# Side-chain replacements in a nanobody against pimeloyl-ACP methyl ester carboxylesterase

The target is pimeloyl-ACP methyl ester carboxylesterase: MSSGHSVDVDGVRIAYDDRIPEGESAIESPPIVLVHGFASSRTNNWLDSGWYETLLEADRRVIALDCRGHGESGTPHDPAAYETDTMAKDVVALLDHLEIETADLLGYSMGGRLSLELLHTYPDRFNAGVLAGIGSATLSASDIGDAIADGLTADDPSNISNPVGRRFRTFAETTDNDLDALAACARARTPPADWEQVGEIDQPVAVVAGEDDDLVGDPEELADGFPNAEAVVVPGADHLTTVPDDRFSEGVVDFLEREGL

The starting nanobody, numbered sequentially along its chain, is: QVQLQESGGGLVQAGGSLRLSCAASGRISSNFDMGWFRQAPGTEREFVAAIDLRFGVTYYADSVKGRFTISIDKAKNTVYLQMNSLKPEDTAVYYCAAKEITSNLGLKEYWGQGTQVTVSS

Modelled complex:
Amino acid sequence: MSSGHSVDVDGVRIAYDDRIPEGESAIESPPIVLVHGFASSRTNNWLDSGWYETLLEADRRVIALDCRGHGESGTPHDPAAYETDTMAKDVVALLDHLEIETADLLGYSMGGRLSLELLHTYPDRFNAGVLAGIGSATLSASDIGDAIADGLTADDPSNISNPVGRRFRTFAETTDNDLDALAACARARTPPADWEQVGEIDQPVAVVAGEDDDLVGDPEELADGFPNAEAVVVPGADHLTTVPDDRFSEGVVDFLEREGL
Amino acid sequence: QVQLQESGGGLVQAGGSLRLSCAASGRISSNFDMGWFRQAPGTEREFVAAIDLRFGVTYYADSVKGRFTISIDKAKNTVYLQMNSLKPEDTAVYYCAAKEITSNLGLKEYWGQGTQVTVSS
């Protein structure tokens, strides 16, 4: 690992970018932490889709990590290394390393679920959160992790019989990730969020999903469970096309401006 | 709700060809995979071929690669299995399946009643 920036968290190297906008002496807004989705990376999810540029132009310091098992971060192959609280702790450890007391969160898909966890478990570290690529489905148990992992480790992808496994294998083939680490991440048990957890999150929240994102359920239903939240539906976007959609990025900037951040 | 109706089965000589059709009624979207499975007497149902409706990617069991071709006519909601160079071991009941990826990453399955394919030597 030699990309320049990393921190060690319990023996796992966590790679990250730390980007500061021009005119840094005038910046009053907190940093924003970007947490990517499963089988992606900070580069695939955020850099290549223009999110760094958008947020830097909005005068935000951008902190983007590769989650464990992804990108340039360490790649343990044991599912126990990928429990939700372990992955969430990586983000807080990164903030401690950078001496950042509080930040805003933007998480997509897996990163959205982790951001929900972060807002709940570390409420004094995060001012606001954008939970994207998730919705009411995050409140239900799903036991497809073995099917995803089986697809990721299959010798011949044309033989994968489970459609969820096939789709995740197809997506993972487009990124430069360690498939065995991704499989370990998929096998890790992620408990569903519940309404009590959601109702205890007092920070401002935006729940964002594409209109055609069939994987997430209802973003408005999820948003209604928070004391202080709104839903943003991106017209015509699906789970993948939401990420680079300008209405997503504009919605995030608008949300942060409205909340006085 | 999706209902599936297979057609095109029958008796054919080894080396011959058949084309199976599967007409789907109800809403079929990009979150579905459509495919074919088969079951010979005394065996478990086995995967034959599938097509991913989001990306159009096709998948085949090793035993049928190069001989069978799956395709879809989206306007007719109909999936086809072109079976060439048929062998006696291809004899089975062929089932059409539609598998919907649901909002909780679950899988909801719809199955046809099956159509018999018999390949004589």

All structures and binding effects here are model predictions, and experiments might show something different.

Round 1. The binder receives Ser30→Ile + Phe55→Ile. Ser30, in CDR1, makes a backbone hydrogen bond with target Arg167, and Phe55, in CDR2, lies against target Leu240. By the score, the variant is inferior to the starting design, which remains the running best. No reliable pose emerges, so the new contacts are unknown. A branched isoleucine may fit poorly at either site, but the two effects cannot be separated.

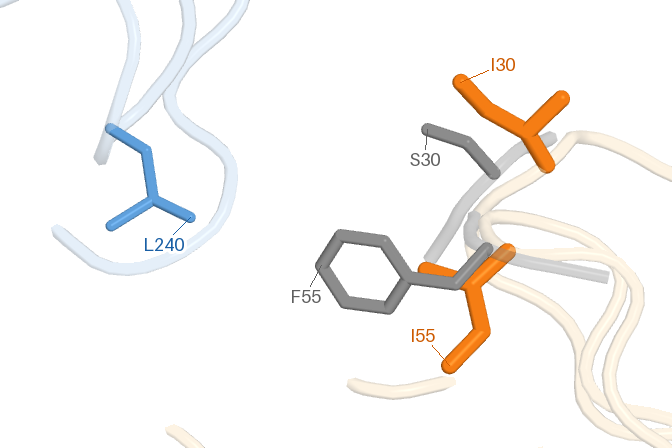
Phe55→Ile and Ser30→Ile are shown with target Leu240, with old side chains in gray, new ones in orange and target residues in blue. Each close-up shows one of several predicted models, with close polar atoms joined by dashes; some don't hold up in repeat predictions, and the text doesn't count them.

Round 2. Ser30→Tyr alone changes the binder residue whose backbone bonds to target Arg167. The result is inferior by the score and is set aside. Its placement on the target is uncertain. Since tyrosine keeps the same backbone groups, the likelier difficulty is side-chain bulk, which would also fit the isoleucine result.

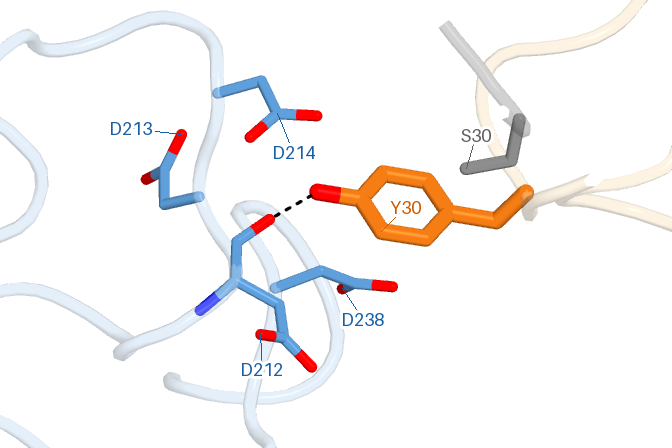
Ser30→Tyr is shown with target Asp212, Asp213, Asp214 and Asp238.

Round 3. In Leu53→Lys + Gly106→Tyr, the binder's CDR2 leucine only grazes target Arg167, and its CDR3 glycine has no lasting contact. The score ranks this pair far inferior to the running best. Without a dependable pose, the cause stays open: lysine may bring positive charge too near Arg167, or the loop may need the flexibility of glycine.

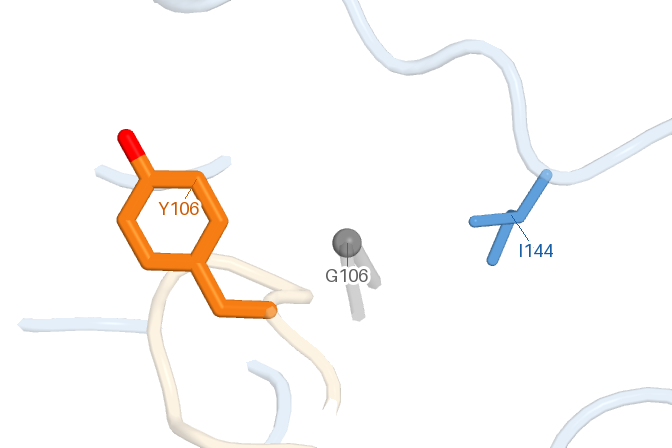
Gly106→Tyr is shown with target Ile144.

Round 4. Tyr59→Asp replaces a CDR2 residue that rests on target Ser158 and Arg166 and hydrogen-bonds to Thr170. This variant is far inferior by the score, and the model cannot place it with confidence. An acid near Arg166 might look attractive, but aspartate is probably too short to cover the surface that tyrosine spans.

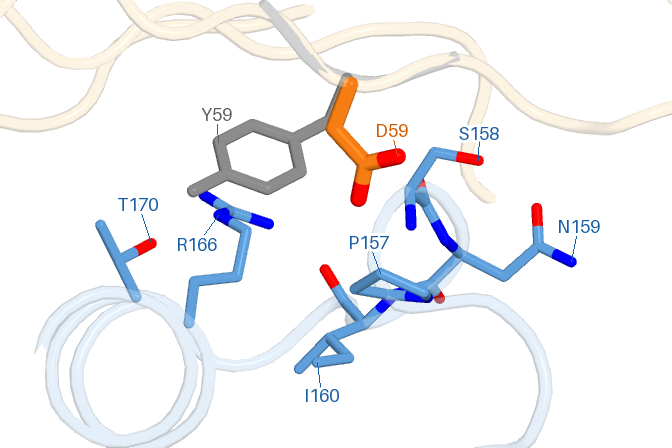
Tyr59→Asp, laid onto the earlier design's pose, is shown with target Pro157, Ser158, Arg166 and Thr170.

Round 5. Leu105→Gly removes a CDR3 side chain that sits against target Ile144 and Leu215. The design proves inferior by the score and yields no trustworthy pose. Glycine presumably leaves these nonpolar residues uncovered, and it may also loosen the loop.

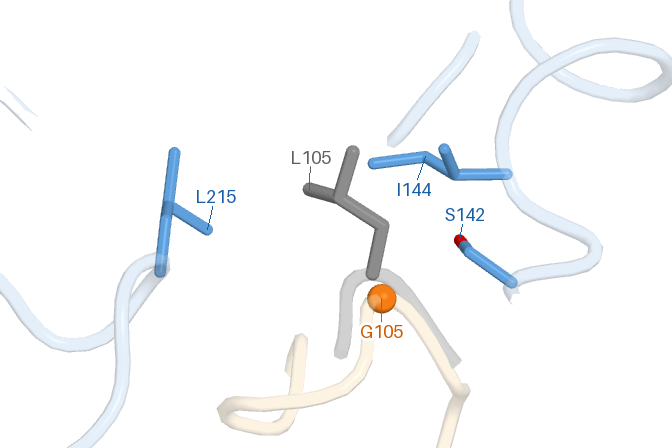
Leu105→Gly is shown with target Ser142, Ile144 and Leu215.

Round 6. The replacement Leu107→Arg affects a CDR3 residue in contact with target Pro163. By the score it is inferior, so the starting design stays in place. The pose is unresolved, but a charged group is plausibly a poor partner for the nonpolar proline ring.

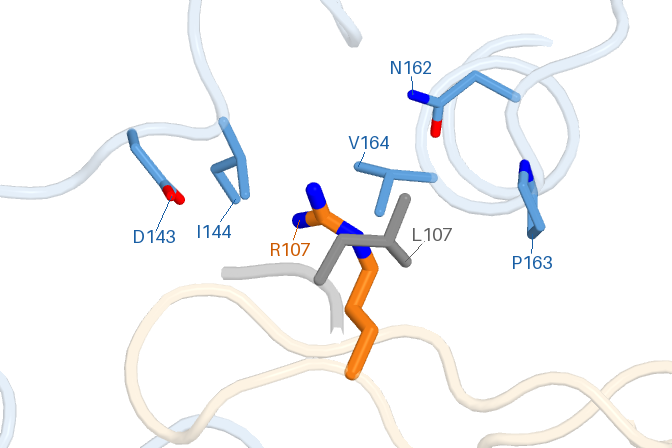
Leu107→Arg is shown with target Asn162, Pro163 and Val164.

Round 7. Tyr59→Trp + Thr102→Tyr enlarges two binder residues. Tyr59 meets target Ser158, Arg166 and Thr170, while Thr102, in CDR3, just brushes Asp214. The combination is far inferior by the score, with no convincing pose. Tryptophan lacks the tyrosine hydroxyl, and either new ring could crowd the interface, so neither replacement can be singled out.

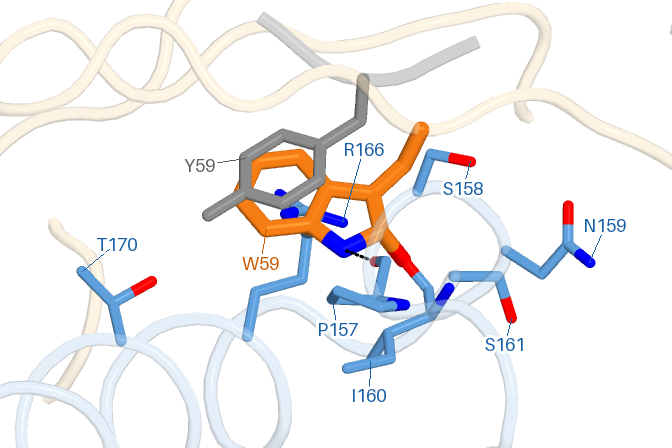
Tyr59→Trp is shown with target Pro157, Ser158, Arg166 and Thr170.

Round 8. The binder next receives Asp33→Glu + Arg54→Leu. Asp33, in CDR1, touches target Pro163 and forms salt bridges with Arg166 and Arg167. Arg54, in CDR2, pairs with target Asp238 but lies close to the like charge of Arg167. This design is far superior by the score and becomes the running best. Glu33 retains the contact with Pro163 and the bridge to Arg166, while Leu54 settles against Arg167, Asp238 and Leu240. Binder Phe55 gains contact with target Phe171, and binder Val57 with Thr170. Meanwhile, binder Tyr59 leaves Ser158, and binder Lys65 loses its bonds to Asp156 and Ser158. Exchanging charge repulsion for close packing at position 54 may outweigh the lost salt bridges, although the glutamate could contribute as well.

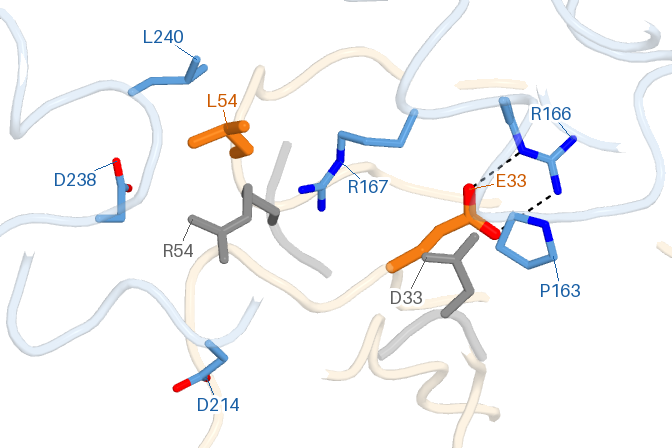
Arg54→Leu and Asp33→Glu are shown with target Pro163, Arg166, Arg167, Asp238 and Leu240.

Round 9. Phe55→Leu + Tyr59→Arg is made in this new background. Binder Phe55 now covers target Arg167, Thr170, Phe171 and Leu240, and Tyr59 lies on Arg166 and bonds to Thr170. The variant is about level by the score, and the running best is unchanged. Leu55 keeps those contacts except Leu240. Arg59 still lies along Arg166, despite their like charges, but loses the hydrogen bond. Elsewhere, binder Ser30 bonds to the backbone of target Asp212, and binder Asp62 moves away from the like-charged Asp156. These gains may offset the losses, and arginine's length may preserve packing that aspartate could not.

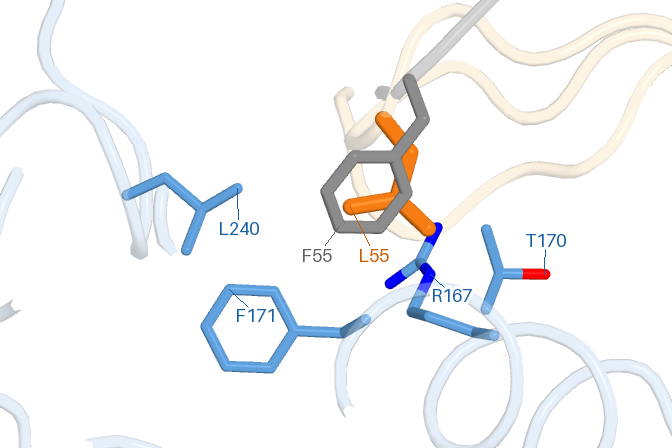
Phe55→Leu is shown with target Arg167, Thr170, Phe171 and Leu240.

Round 10. Asn31→Ser + Phe55→Asp alters a CDR1 residue that touches and hydrogen-bonds to target Asp214, together with the ring spanning Arg167, Thr170, Phe171 and Leu240. The outcome is far inferior by the score. Ser31 only skims Arg167 and Asp55 holds no stable contact, although binder Leu105 gains contact with target Leu215. Both the lost hydrogen bond and the uncovered nonpolar patch are plausible causes.

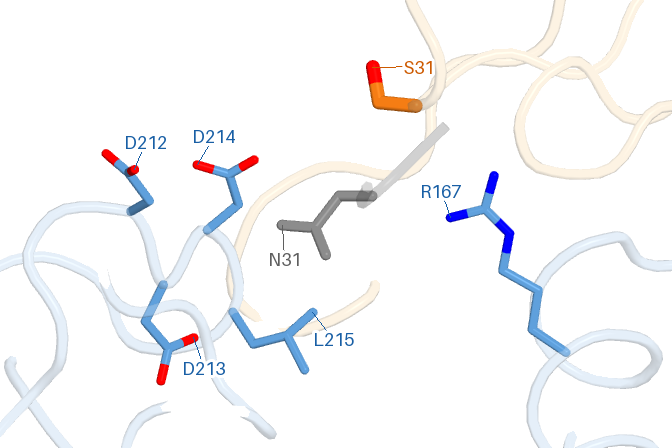
Asn31→Ser is shown with target Arg167, Asp214 and Leu215.

Round 11. In Leu53→Arg + Leu107→Arg, the first binder leucine lightly touches target Arg167, and the second rests on Pro163 and Val164. Compared with the running best, the pair is far inferior by the score. Arg53 finds no consistent partner, Arg107 hardly reaches Pro163 and Val164, and the binder shifts position. Its Lys99 leaves Pro163, its Ile101 trades Leu215 for Pro163, and its Ser29 meets Asp214. Weaker nonpolar packing at 107 would agree with round 6, and added positive charge near Arg167 may compound it.

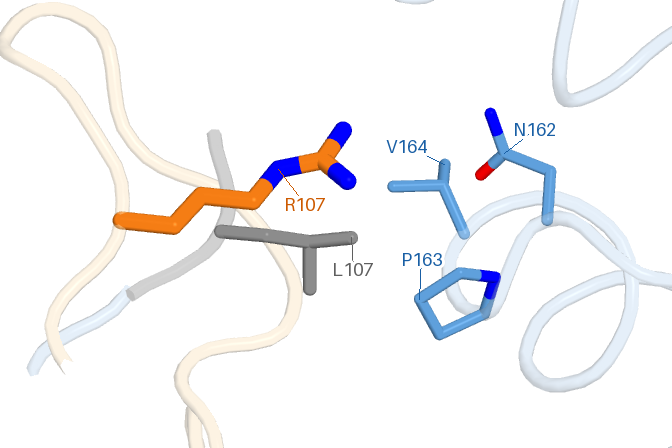
Leu107→Arg is shown with target Asn162, Pro163 and Val164.

Round 12. Ser103→Arg lengthens a CDR3 residue that has only glancing contact with target Ala137, Asp214, Leu215 and Gly217. Superior by the score, it is carried forward in the running best. Arg103 lies against Ala137 and Gly217. Binder Asn104 gains hydrogen bonds to the backbones of target Ser140 and Leu215, and binder Leu105 reaches Val164. No new salt bridge appears, so the benefit probably comes from the long side chain filling space and seating the loop more closely.

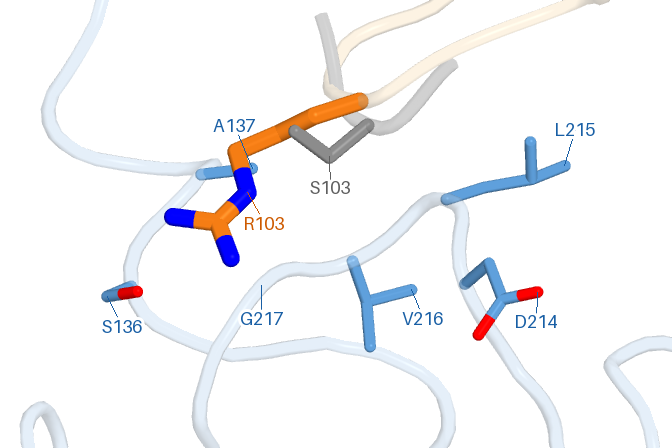
Ser103→Arg is shown with target Ser136, Ala137, Asp214, Leu215 and Gly217.

Round 13. Asn31→Ser is now made alone, at a point where the binder's asparagine is only loosely in touch with target Arg167, Asp214 and Leu215. The score marks the variant as far inferior, and Asn31 is kept. Ser31 still brushes Arg167 and Asp214. Binder Asn104 loses a hydrogen bond to the backbone of target Ala141, and binder Leu107 parts from Val164. These modest changes do not readily explain so large a drop. The result also means that round 10 cannot be attributed to Asp55 alone.

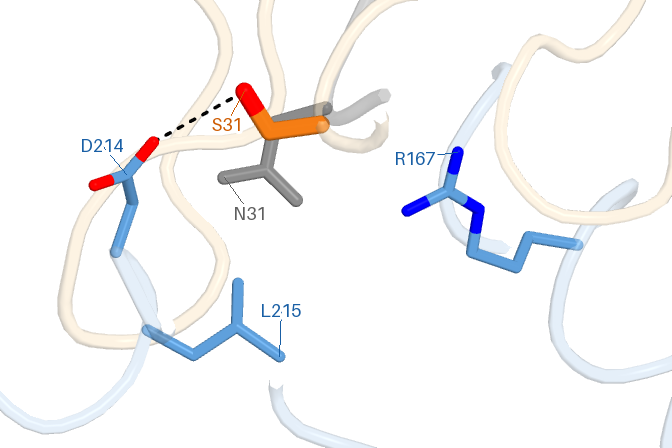
Asn31→Ser is shown with target Arg167, Asp214 and Leu215.

Round 14. Thr102→Ile + Leu105→Phe changes two CDR3 residues. Thr102 grazes target Leu215, while Leu105 sits against Ile144, Val164 and Phe168. By the score this design is superior, and it becomes the running best. Ile102 remains marginal, just touching Asp214 and Leu215, whereas Phe105 keeps the leucine's partners and adds Leu215. Fuller coverage of this hydrophobic patch is a likely reason and fits the glycine result, but neither replacement is tested alone.

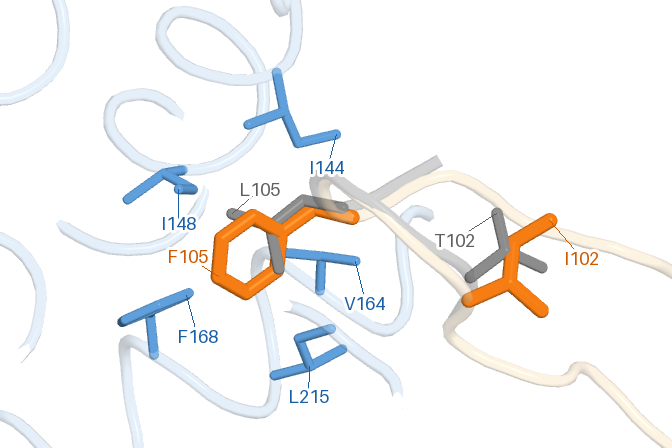
Leu105→Phe and Thr102→Ile are shown with target Ile144, Val164, Phe168 and Leu215.

The best design overall carries Asp33→Glu + Arg54→Leu + Thr102→Ile + Ser103→Arg + Leu105→Phe. It is far superior to the start by the score, and its interface is predicted with confidence.

Its sequence is: QVQLQESGGGLVQAGGSLRLSCAASGRISSNFEMGWFRQAPGTEREFVAAIDLLFGVTYYADSVKGRFTISIDKAKNTVYLQMNSLKPEDTAVYYCAAKEIIRNFGLKEYWGQGTQVTVSS

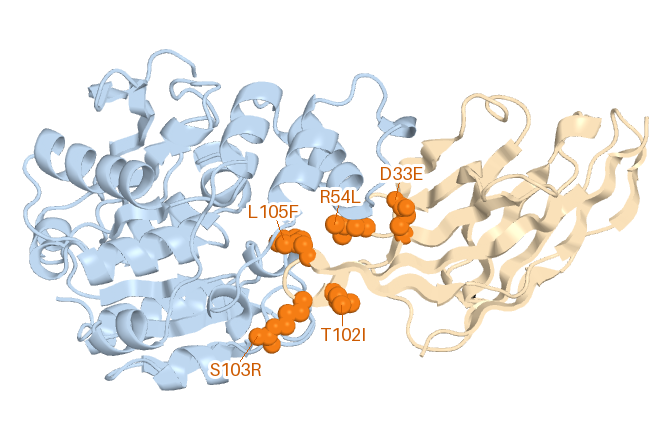
The final complex is shown with the target in pale blue, the binder in pale orange and the side chains that differ from the start as orange spheres.

The predictions favor a binder that surrounds the target's helical stretch from Pro163 to Phe171. Acidic binder residues, Glu33 and Asp52, pair with target Arg166 and Arg167. Nonpolar Leu54 and Phe55 cover Arg167 and Leu240, with Phe55 extending to Thr170 and Phe171. Binder position 59 appears to need a long side chain along Arg166, and tyrosine adds a hydrogen bond to Thr170.

In CDR3, the predictions favor a large hydrophobic residue at 105 against target Ile144, Val164, Phe168 and Leu215, supported by nonpolar Ile101 and Leu107. Arginine suits position 103 beside target Ala137 and Gly217, while binder Asn104 supplies hydrogen bonds to the Ser140–Ser142 loop. In CDR1, a small serine at 30 and asparagine at 31 are worth keeping.

The binder replacements to avoid, on these predictions, are tyrosine at 30, serine at 31, aspartate at 59, glycine at 105 and arginine at 107. Positive charge at 53 or 54 near target Arg167, an acid at 55, tryptophan at 59 and tyrosine at 102 or 106 also look unfavorable, though the evidence for these comes only from paired replacements.